The target was Mini-ribonuclease 3 from Bacillota, a small relative of RNase III, though the sequence used may be just one domain. Its site was a mostly helical surface mixing greasy patches with charged side chains.

Target sequence: MEKSVNLEKNLNDIKDRITKTYSNAQAIAMNPLALAYIGDGIYSDLIRKYLLGCGHQDVNLMTKTSINYVRASAQAQVIRVLLPELTETETRMFKRGRNTASQVPKNAAPADYRYATGFETLIGYLYLCGDLERMHELIVKSIDIINTHTS

Starting binder, a 94-residue minibinder: NNEDLAVEFMNKAMALSFKYEIKLQKAHKAGDKKAIMKLLREFARKLRATARKYEAMLEDGEDKPKYKRKIKKIARNRLAGIVDLVLKYEDELD

Here is the predicted structure of the unmutated complex.
């Protein structure tokens, strides 16, 4: 009984942690780099899903194509176009991520890396506070911006 | 003729950018962060409306998609420059 109860509690704790939606205030208060960490994963996942929906099934080609969307220069371009459409809170979350990004990878332009980190912080914020409709709206626009720029 | 339209749009977009750079500089000197964001949104609306007008004026032909993309690129480049200026000014006021 004791071991059985402890296992069920542990599984419920794990479930709760991966299914939790945070309040707006809780998400705003999070470490911007943790938000960017989450946002990087969510954005990459949705880009992969988008490419699958385009008819791609060669994983090597999908990986190569996805770089056009997830690389720092692409994300930085996207956020420059989206900024006028952001709410005051969304702009603040972007700026917090951008301003916290102090370590620049050697293969990225400093401004692009900071802008990309801010973009991912914004996406992570929207995801964790459960504003999925707004998150999808911004990601759809992001894909459109990249598609029309590279054409 | 589509090339002429794209050049005309570029000239209008540059003129609009210059006008708003002046407005933004004045708002920055006044310390008015609210006005800076208002000016950004206003610029973006006017720039996008002008771009859509010129895209609609493009004549049908093999080069129409090329010049539609060029107009979008010009507009996005002008917007990116103003966004960078706005973020610089807001950071200086923070």
């Amino acid at each position: 009984m004791e071991k059985s109860v402890n296992l069920e509690k542990n599984l419920n704790d794990i479930k709760d942690r991966i299914t939790k939606t945070y309040s707006n205030a809780q998400a705003i208060a999070m470490n911007p780099l943790a938000l960017a960490y989450i946002g990087d994963g969510i954005y990459s996942d949705l880009i992969r899903k988008y490419l699958l929906g385009c008819g791609h099934q060669d994983v090597n080609l999908m990986t190569k194509t996805s770089i056009n969307y997830v690389r720092a220069s692409a994300q930085a371009q996207v956020i420059r176009v989206l900024l006028p459409e952001l709410t005051e809170t969304e702009t603040r979350m972007f700026k917090r991520g951008r301003n916290t990004a102090s370590q620049v990878p050697k293969n990225a332009a400093p401004a692009d890396y900071r802008y990309a980190t801010g973009f991912e912080t914004l996406i992570g914020y929207l995801y964790l506070c459960g504003d999925l409709e707004r998150m999808h709206e911004l990601i759809v626009k992001s894909i459109d911006i990249i598609n029309t720029h590279t054409s | 003729n589509n090339e002429d339209l794209a050049v005309e749009f570029m000239n209008k977009a540059m003129a609009l950018s210059f006008k708003y750079e002046i407005k933004l500089q004045k708002a920055h000197k006044a310390g008015d962060k609210k006005a800076i964001m208002k000016l950004l949104r206003e610029f973006a609306r006017k720039l996008r409306a002008t771009a859509r007008k010129y895209e609609a004026m493009l004549e049908d032909g093999e080069d129409k998609p090329k010049y539609k993309r060029k107009i979008k690129k010009i507009a996005r480049n002008r917007l990116a420059g103003i966004v960078d200026l706005v973020l610089k000014y807001e950071d200086e006021l923070d």

The binder's second helix lay against the target's Leu83, Pro84 and Glu85. Its third helix ran from the target's C-terminal end, around His149, past Val81 and Arg80 to Phe94, Lys95, Arg98 and Tyr115. All structures and outcomes here came from computation, and none was measured by experiment.

## Mutant 1: position 11

The first mutation put lysine in place of the binder's Asn11, a first-helix residue with no consistent target contact. With it in place, predicted binding stayed about level. The lysine found no partner either, so its charge probably sat too far away to matter. It was not kept.

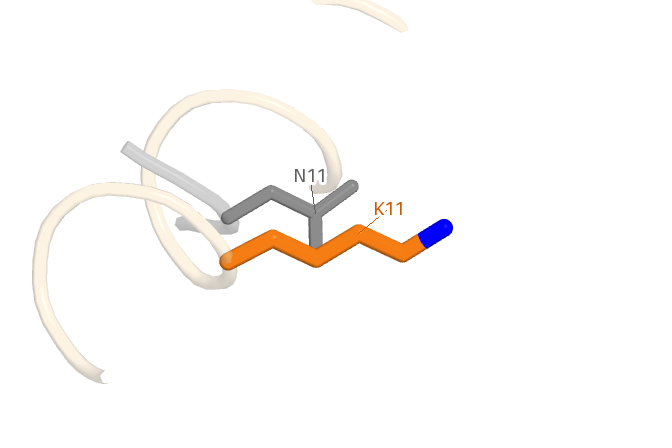
Lysine in place of Asn11, with no target residue near enough to draw; close-ups show old side chains in gray, new ones in orange and target residues in blue. Only one of the repeated predictions is pictured each time, with dashes for its possible hydrogen bonds; only those that persist from model to model count as bonds in the text.

## Mutant 2: position 40

Next came asparagine in place of Leu40, which rested against the target's Leu83 and Pro84 from the second helix. The verdict was a predicted impaired binder, and it was dropped. The complex could not be modelled reliably. A shorter, polar side chain would cover that greasy patch less well, which this version of the binder apparently could not afford.

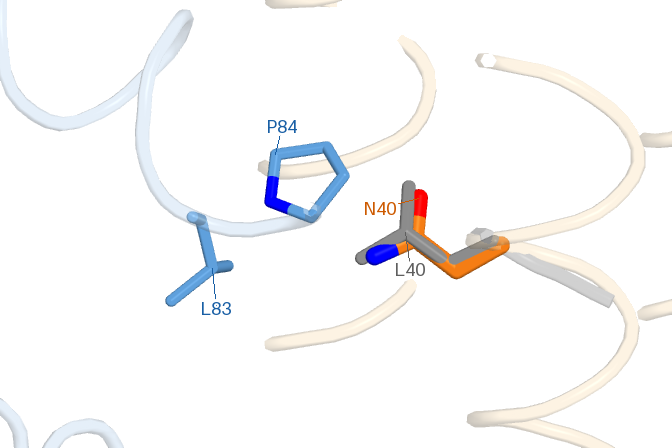
Asparagine in place of Leu40, overlaid on the earlier pose beside the target's Leu83 and Pro84.

## Mutant 3: position 69

This mutant had lysine in place of Arg69, a third-helix residue touching the target's terminal Ser151. Applied to the best design so far, it was predicted to be roughly binding-neutral. The lysine still touched Ser151 and added a hydrogen bond to its backbone. Either long, positive side chain seemed to suit this edge, and arginine stayed.

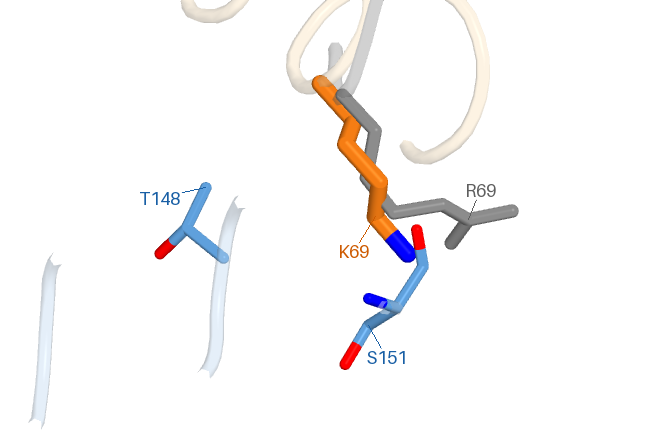
Lysine in place of Arg69, near the target's Thr148 and Ser151.

## Mutant 4: positions 40, 68 and 69

Asparagine in place of Leu40 and lysine in place of Arg69 were combined with alanine in place of Lys68, which had no regular target contact. The result was a predicted loss, with no trustworthy placement of the binder. The asparagine was the likeliest cause, having done the same alone, and the set was discarded.

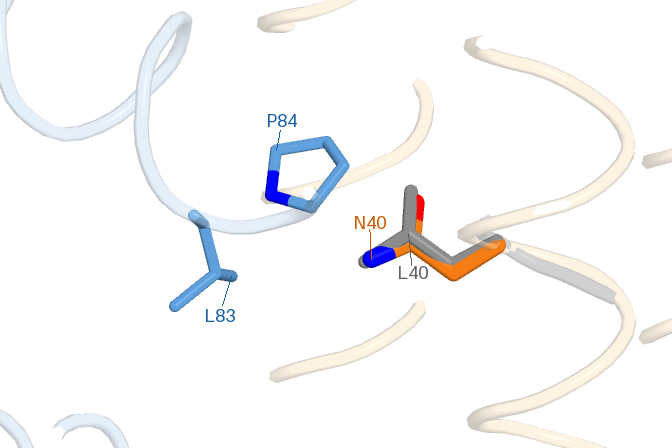
Asparagine in place of Leu40, superimposed on the earlier pose with the target's Leu83 and Pro84.

## Mutant 5: positions 40, 69 and 76

The same mutations at 40 and 69 were joined by histidine in place of Arg76. That third-helix arginine lay against the target's Val81, Ile145 and Thr148 and hydrogen-bonded to the Ile145 backbone. With all three in place, predicted binding fell and the binding mode became uncertain. None was kept, but since Asn40 alone had also scored worse, this said little about the histidine.

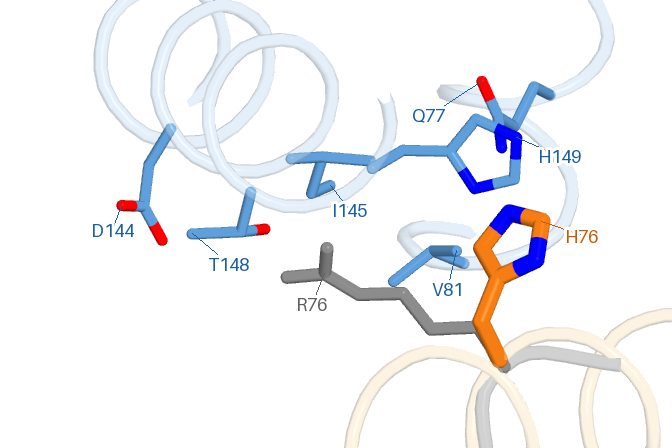
Histidine in place of Arg76, overlaid on the earlier pose near the target's Val81, Ile145, Thr148 and His149.

## Mutant 6: positions 73, 79 and 87

Glutamate went in place of Lys73, and phenylalanine in place of both Leu79 and Leu87. On the target, Lys73 had touched His149, Leu79 had touched Pro84, and Leu87 had nestled among Leu83, Phe94, Lys95, Arg98 and Tyr115. This variant was predicted to bind worse and was set aside. No dependable complex emerged. The rings may have crowded spaces that fitted leucine, though the charge reversal could equally have mattered.

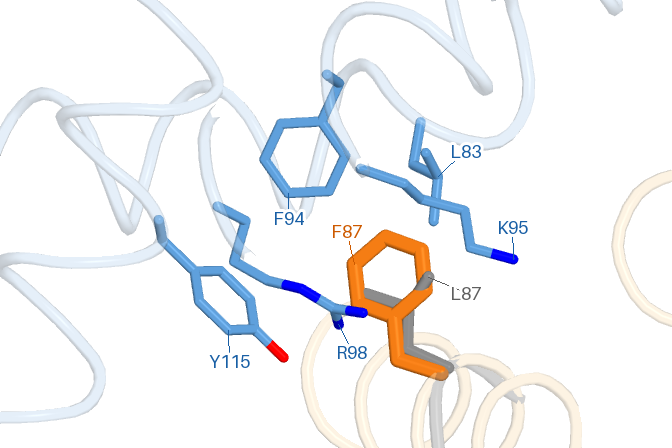
Phenylalanine in place of Leu87, overlaid on the earlier pose among the target's Leu83, Phe94, Lys95, Arg98 and Tyr115.

## Mutant 7: positions 44, 78 and 80

This one had valine in place of Ala44, alanine in place of Arg78 and tyrosine in place of Ala80. The original alanines touched the target's Pro84 and Arg80 respectively, while Arg78 had no lasting target contact. Together the mutations were predicted to disfavor binding, and they were dropped. The binder's position was unresolved. Alanines in contact often mark closely approaching helices, so added bulk may have pushed them apart.

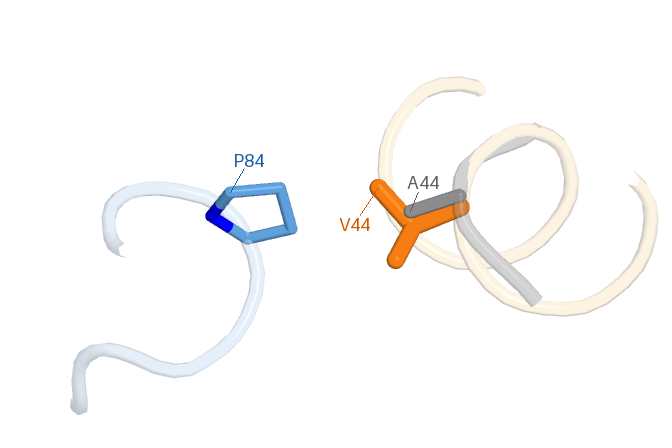
Valine in place of Ala44, set on the earlier pose beside the target's Pro84.

## Mutant 8: positions 79, 84 and 94

Tryptophan went in place of Leu79, tyrosine in place of Asp84 and glycine in place of Asp94. Leu79 had met the target's Pro84, Asp84 had a salt bridge to its Arg80 and a hydrogen bond to its Tyr115, and the terminal Asp94 only grazed its Lys95. The set scored as a predicted loss and was rejected. No reliable structure resulted. Tyrosine cannot form that salt bridge, one plausible cause alongside the tryptophan's bulk.

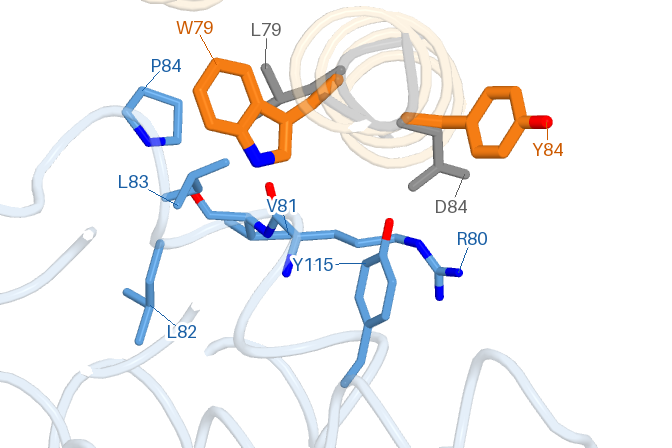
Tryptophan in place of Leu79 and tyrosine in place of Asp84, overlaid on the earlier pose near the target's Arg80, Pro84 and Tyr115.

## Mutant 9: positions 69, 79 and 91

Lysine in place of Arg69 returned, with isoleucine in place of both Leu79, next to the target's Pro84, and Asp91, salt-bridged to its Arg98. With these in place, predicted binding fell, and they were not retained. The docking was uncertain. Since the lysine was neutral alone, the lost charge pair or isoleucine's branching near the backbone seemed more likely explanations.

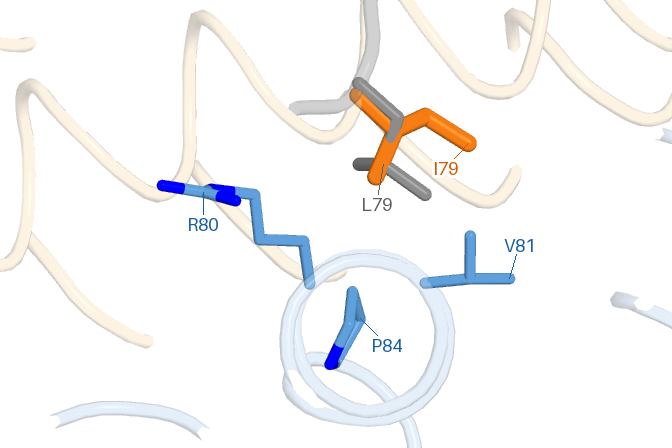
Isoleucine in place of Leu79, overlaid on the earlier pose with the target's Arg80, Val81 and Pro84.

## Mutant 10: positions 41, 73 and 87

Here valine went in place of Arg41, histidine in place of Lys73 and tryptophan in place of Leu87. The old residues touched the target's Pro84, His149 and the pocket around Phe94, respectively. The verdict was a predicted weaker binder, which was discarded. It had no well-defined placement. As with phenylalanine, a ring at 87 may have been too large, but neither was tested alone.

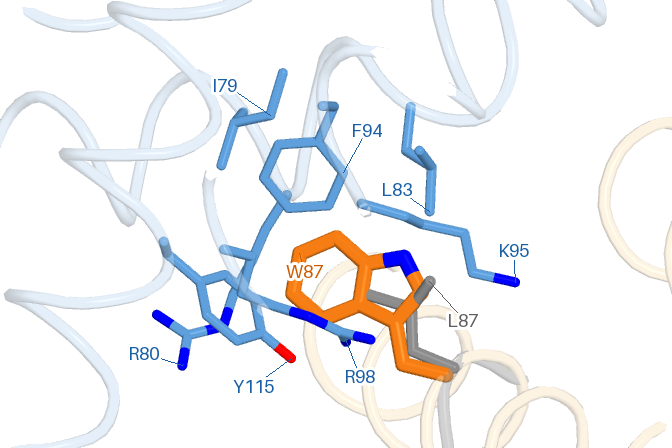
Tryptophan in place of Leu87, superimposed on the earlier pose near the target's Leu83, Phe94 and Tyr115.

## Mutant 11: position 76

Histidine in place of Arg76, the residue against the target's Val81, Ile145 and Thr148, was now tried alone. Applied to the best design so far, still the starting one, it was predicted to favor binding strongly and was carried forward.

The histidine kept those neighbors and gave up the backbone hydrogen bond, but touched and hydrogen-bonded to the target's His149. Elsewhere, the binder's Arg48 settled against the target's Glu85 and its Arg69 against Thr148, while its Leu87 lost touch with Lys95. A compact ring that can both pack and hydrogen-bond probably suited this partly greasy spot better than a long, charged arginine.

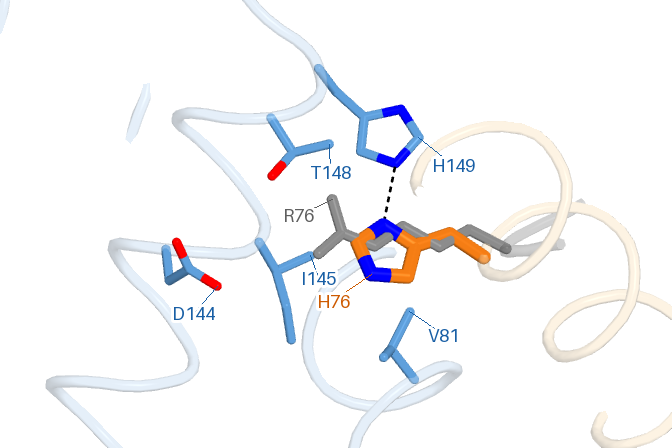
Histidine in place of Arg76, among the target's Val81, Asp144, Ile145, Thr148 and His149.

## Mutant 12: positions 48, 73 and 80

Glutamate went in place of Arg48, arginine in place of Lys73 and histidine in place of Ala80. Arg48 had bonded to the target's Val81 backbone and Glu85, Lys73 had touched its Thr148 and His149, and Ala80 its Arg80. This scored as a large predicted loss and was dropped. The binding mode was unclear. Glutamate would be expected to repel Glu85, and position 80 had again been enlarged, so there was more than one suspect.

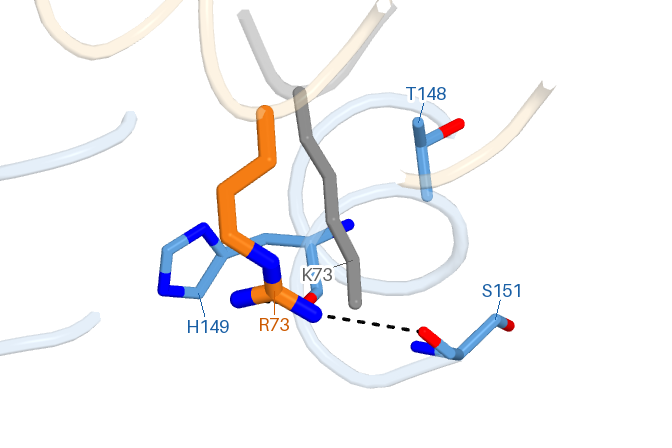
Arginine in place of Lys73, beside the target's Thr148, His149 and Ser151.

## Mutant 13: positions 17, 72 and 76

This mutant had glutamine in place of Ser17, alanine in place of Lys72 and arginine in place of His76. Ser17 had no regular target contact, Lys72 brushed the target's Thr148, and His76 hydrogen-bonded to its His149. With these in place, predicted binding fell sharply, and no credible complex was found. Undoing the histidine probably explained much of the drop. None was kept.

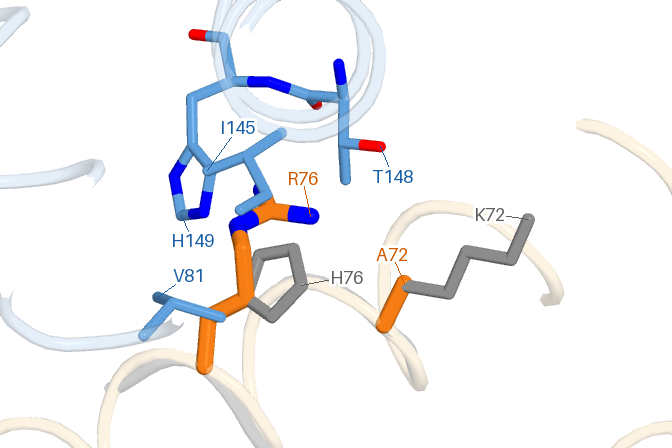
Arginine in place of His76 and alanine in place of Lys72, overlaid on the earlier pose near the target's Val81, Ile145, Thr148 and His149.

## Mutant 14: positions 40, 73 and 87

Tryptophan went in place of Leu40, glutamine in place of Lys73 and glutamate in place of Leu87. On the target, Leu40 had covered Leu83 and Pro84, Lys73 had met Thr148 and His149, and Leu87 had contacted Leu83, Phe94 and Tyr115. The variant was predicted to be badly impaired and was rejected. Its position could not be pinned down. Burying a charge at 87 was a plausible cost, though the other mutations may have contributed.

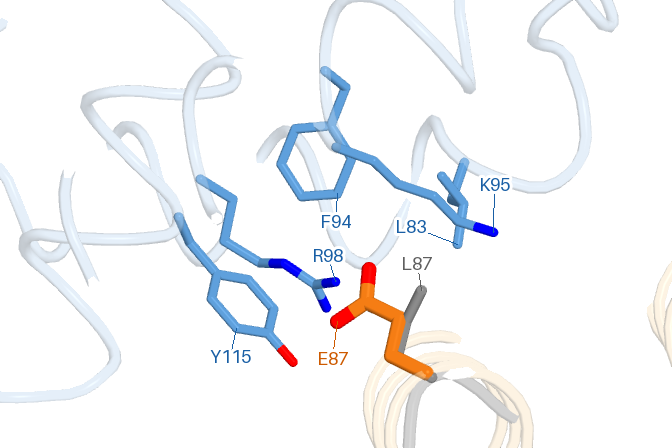
Glutamate in place of Leu87, set on the earlier pose among the target's Leu83, Phe94, Lys95, Arg98 and Tyr115.

## Mutant 15: positions 72, 76 and 84

Serine went in place of Lys72, glutamine in place of His76 and glutamate in place of Asp84. The originals had, respectively, grazed the target's Thr148, bonded to its His149, and bonded to its Arg80 and Tyr115. Applied together, the mutations were predicted to disfavor binding heavily and were dropped.

The serine still skimmed Thr148, and the glutamate preserved the aspartate's bonds. The glutamine kept Val81, Ile145 and Thr148 but lost His149, while the binder's Arg69 slipped off Thr148. That pointed to the missing histidine, without isolating it.

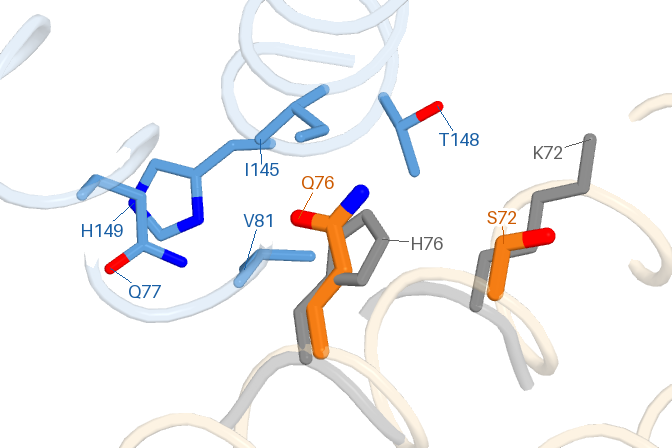
Glutamine in place of His76 and serine in place of Lys72, near the target's Val81, Ile145, Thr148 and His149.

## Mutant 16: positions 17, 40 and 55

Glutamine went in place of both Ser17 and Glu55, neither in steady contact with the target, and asparagine in place of Leu40, which covered the target's Leu83 and Pro84. The combination scored as a predicted gain and became the best design so far.

The glutamines stayed off the target, and Asn40 only skimmed the patch. The binder's Met37 now met the target's Leu83, and its Lys72 formed a salt bridge with Asp144. Meanwhile its Arg69, Leu79 and Asp84 lost packing against the target's Thr148, Pro84 and Arg80, respectively.

Asn40 had scored worse before, even alongside His76 in mutant 5. Perhaps this combination let the binder settle differently, but the contacts did not fully explain the gain, and no single mutation could be credited.

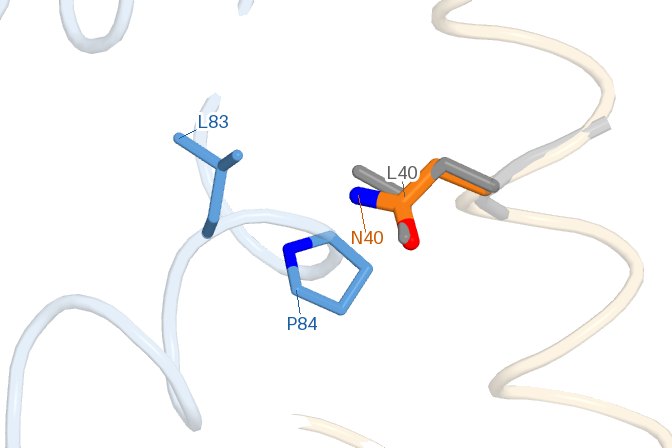
Asparagine in place of Leu40, beside the target's Leu83 and Pro84.

## Mutant 17: position 1

Serine went in place of Asn1, at the binder's N-terminus with no consistent target contact. With it in place, predicted binding stayed about level. The serine also stayed clear of the target, which probably explained the indifference, and it was not kept.

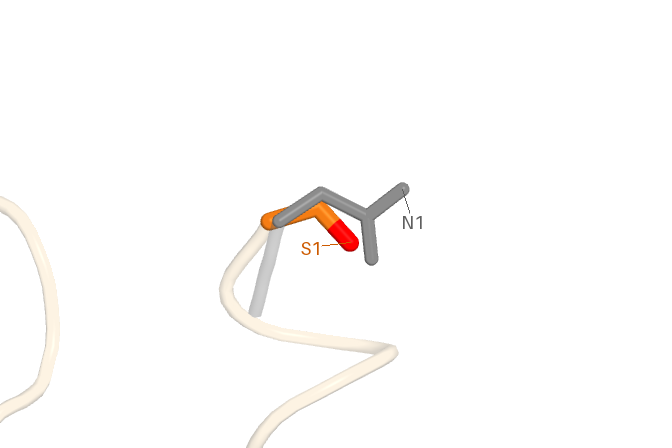
Serine in place of Asn1, with no target residue close enough to show.

## What the predictions favored

The best design overall was mutant 16, carrying Gln17, Asn40, Gln55 and His76. It had a confidently modelled interface and was predicted to bind far better than the start.

Final sequence: NNEDLAVEFMNKAMALQFKYEIKLQKAHKAGDKKAIMKLNREFARKLRATARKYQAMLEDGEDKPKYKRKIKKIAHNRLAGIVDLVLKYEDELD

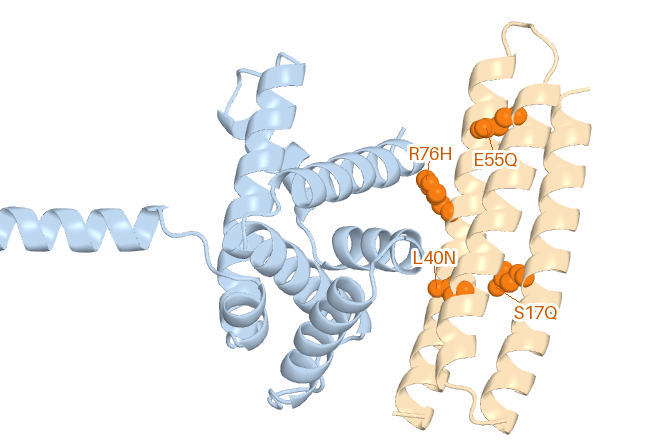
The final complex, with the target in pale blue, the binder in pale orange and side chains that differ from the start as orange spheres.

The clearest predicted preference was for histidine at binder position 76, lying against the target's Val81, Ile145 and Thr148 and hydrogen-bonding to His149. Arginine was much poorer there, and glutamine appeared only in a much poorer mutant.

The rest was inferred mostly from contacts and combined mutations. The predictions favored nonpolar side chains at binder positions 37, 79, 83 and 87, covering the target's Val81, Leu83, Phe94 and Tyr115, and small ones at 44 and 80. Position 40 depended on context, and position 69 took arginine or lysine.

Complementary charges surrounded this core. The binder's Arg48 and Lys72 paired with the target's Glu85 and Asp144, its Asp84 and Asp91 with Arg80 and Arg98, and its Glu90 and Asp94 with Lys95. The predictions argued for keeping those pairs, and against extra bulk at 44 or 80, large rings at 79 or 87, a negative charge at 48 or 87, and removing the acid at 84 or 91.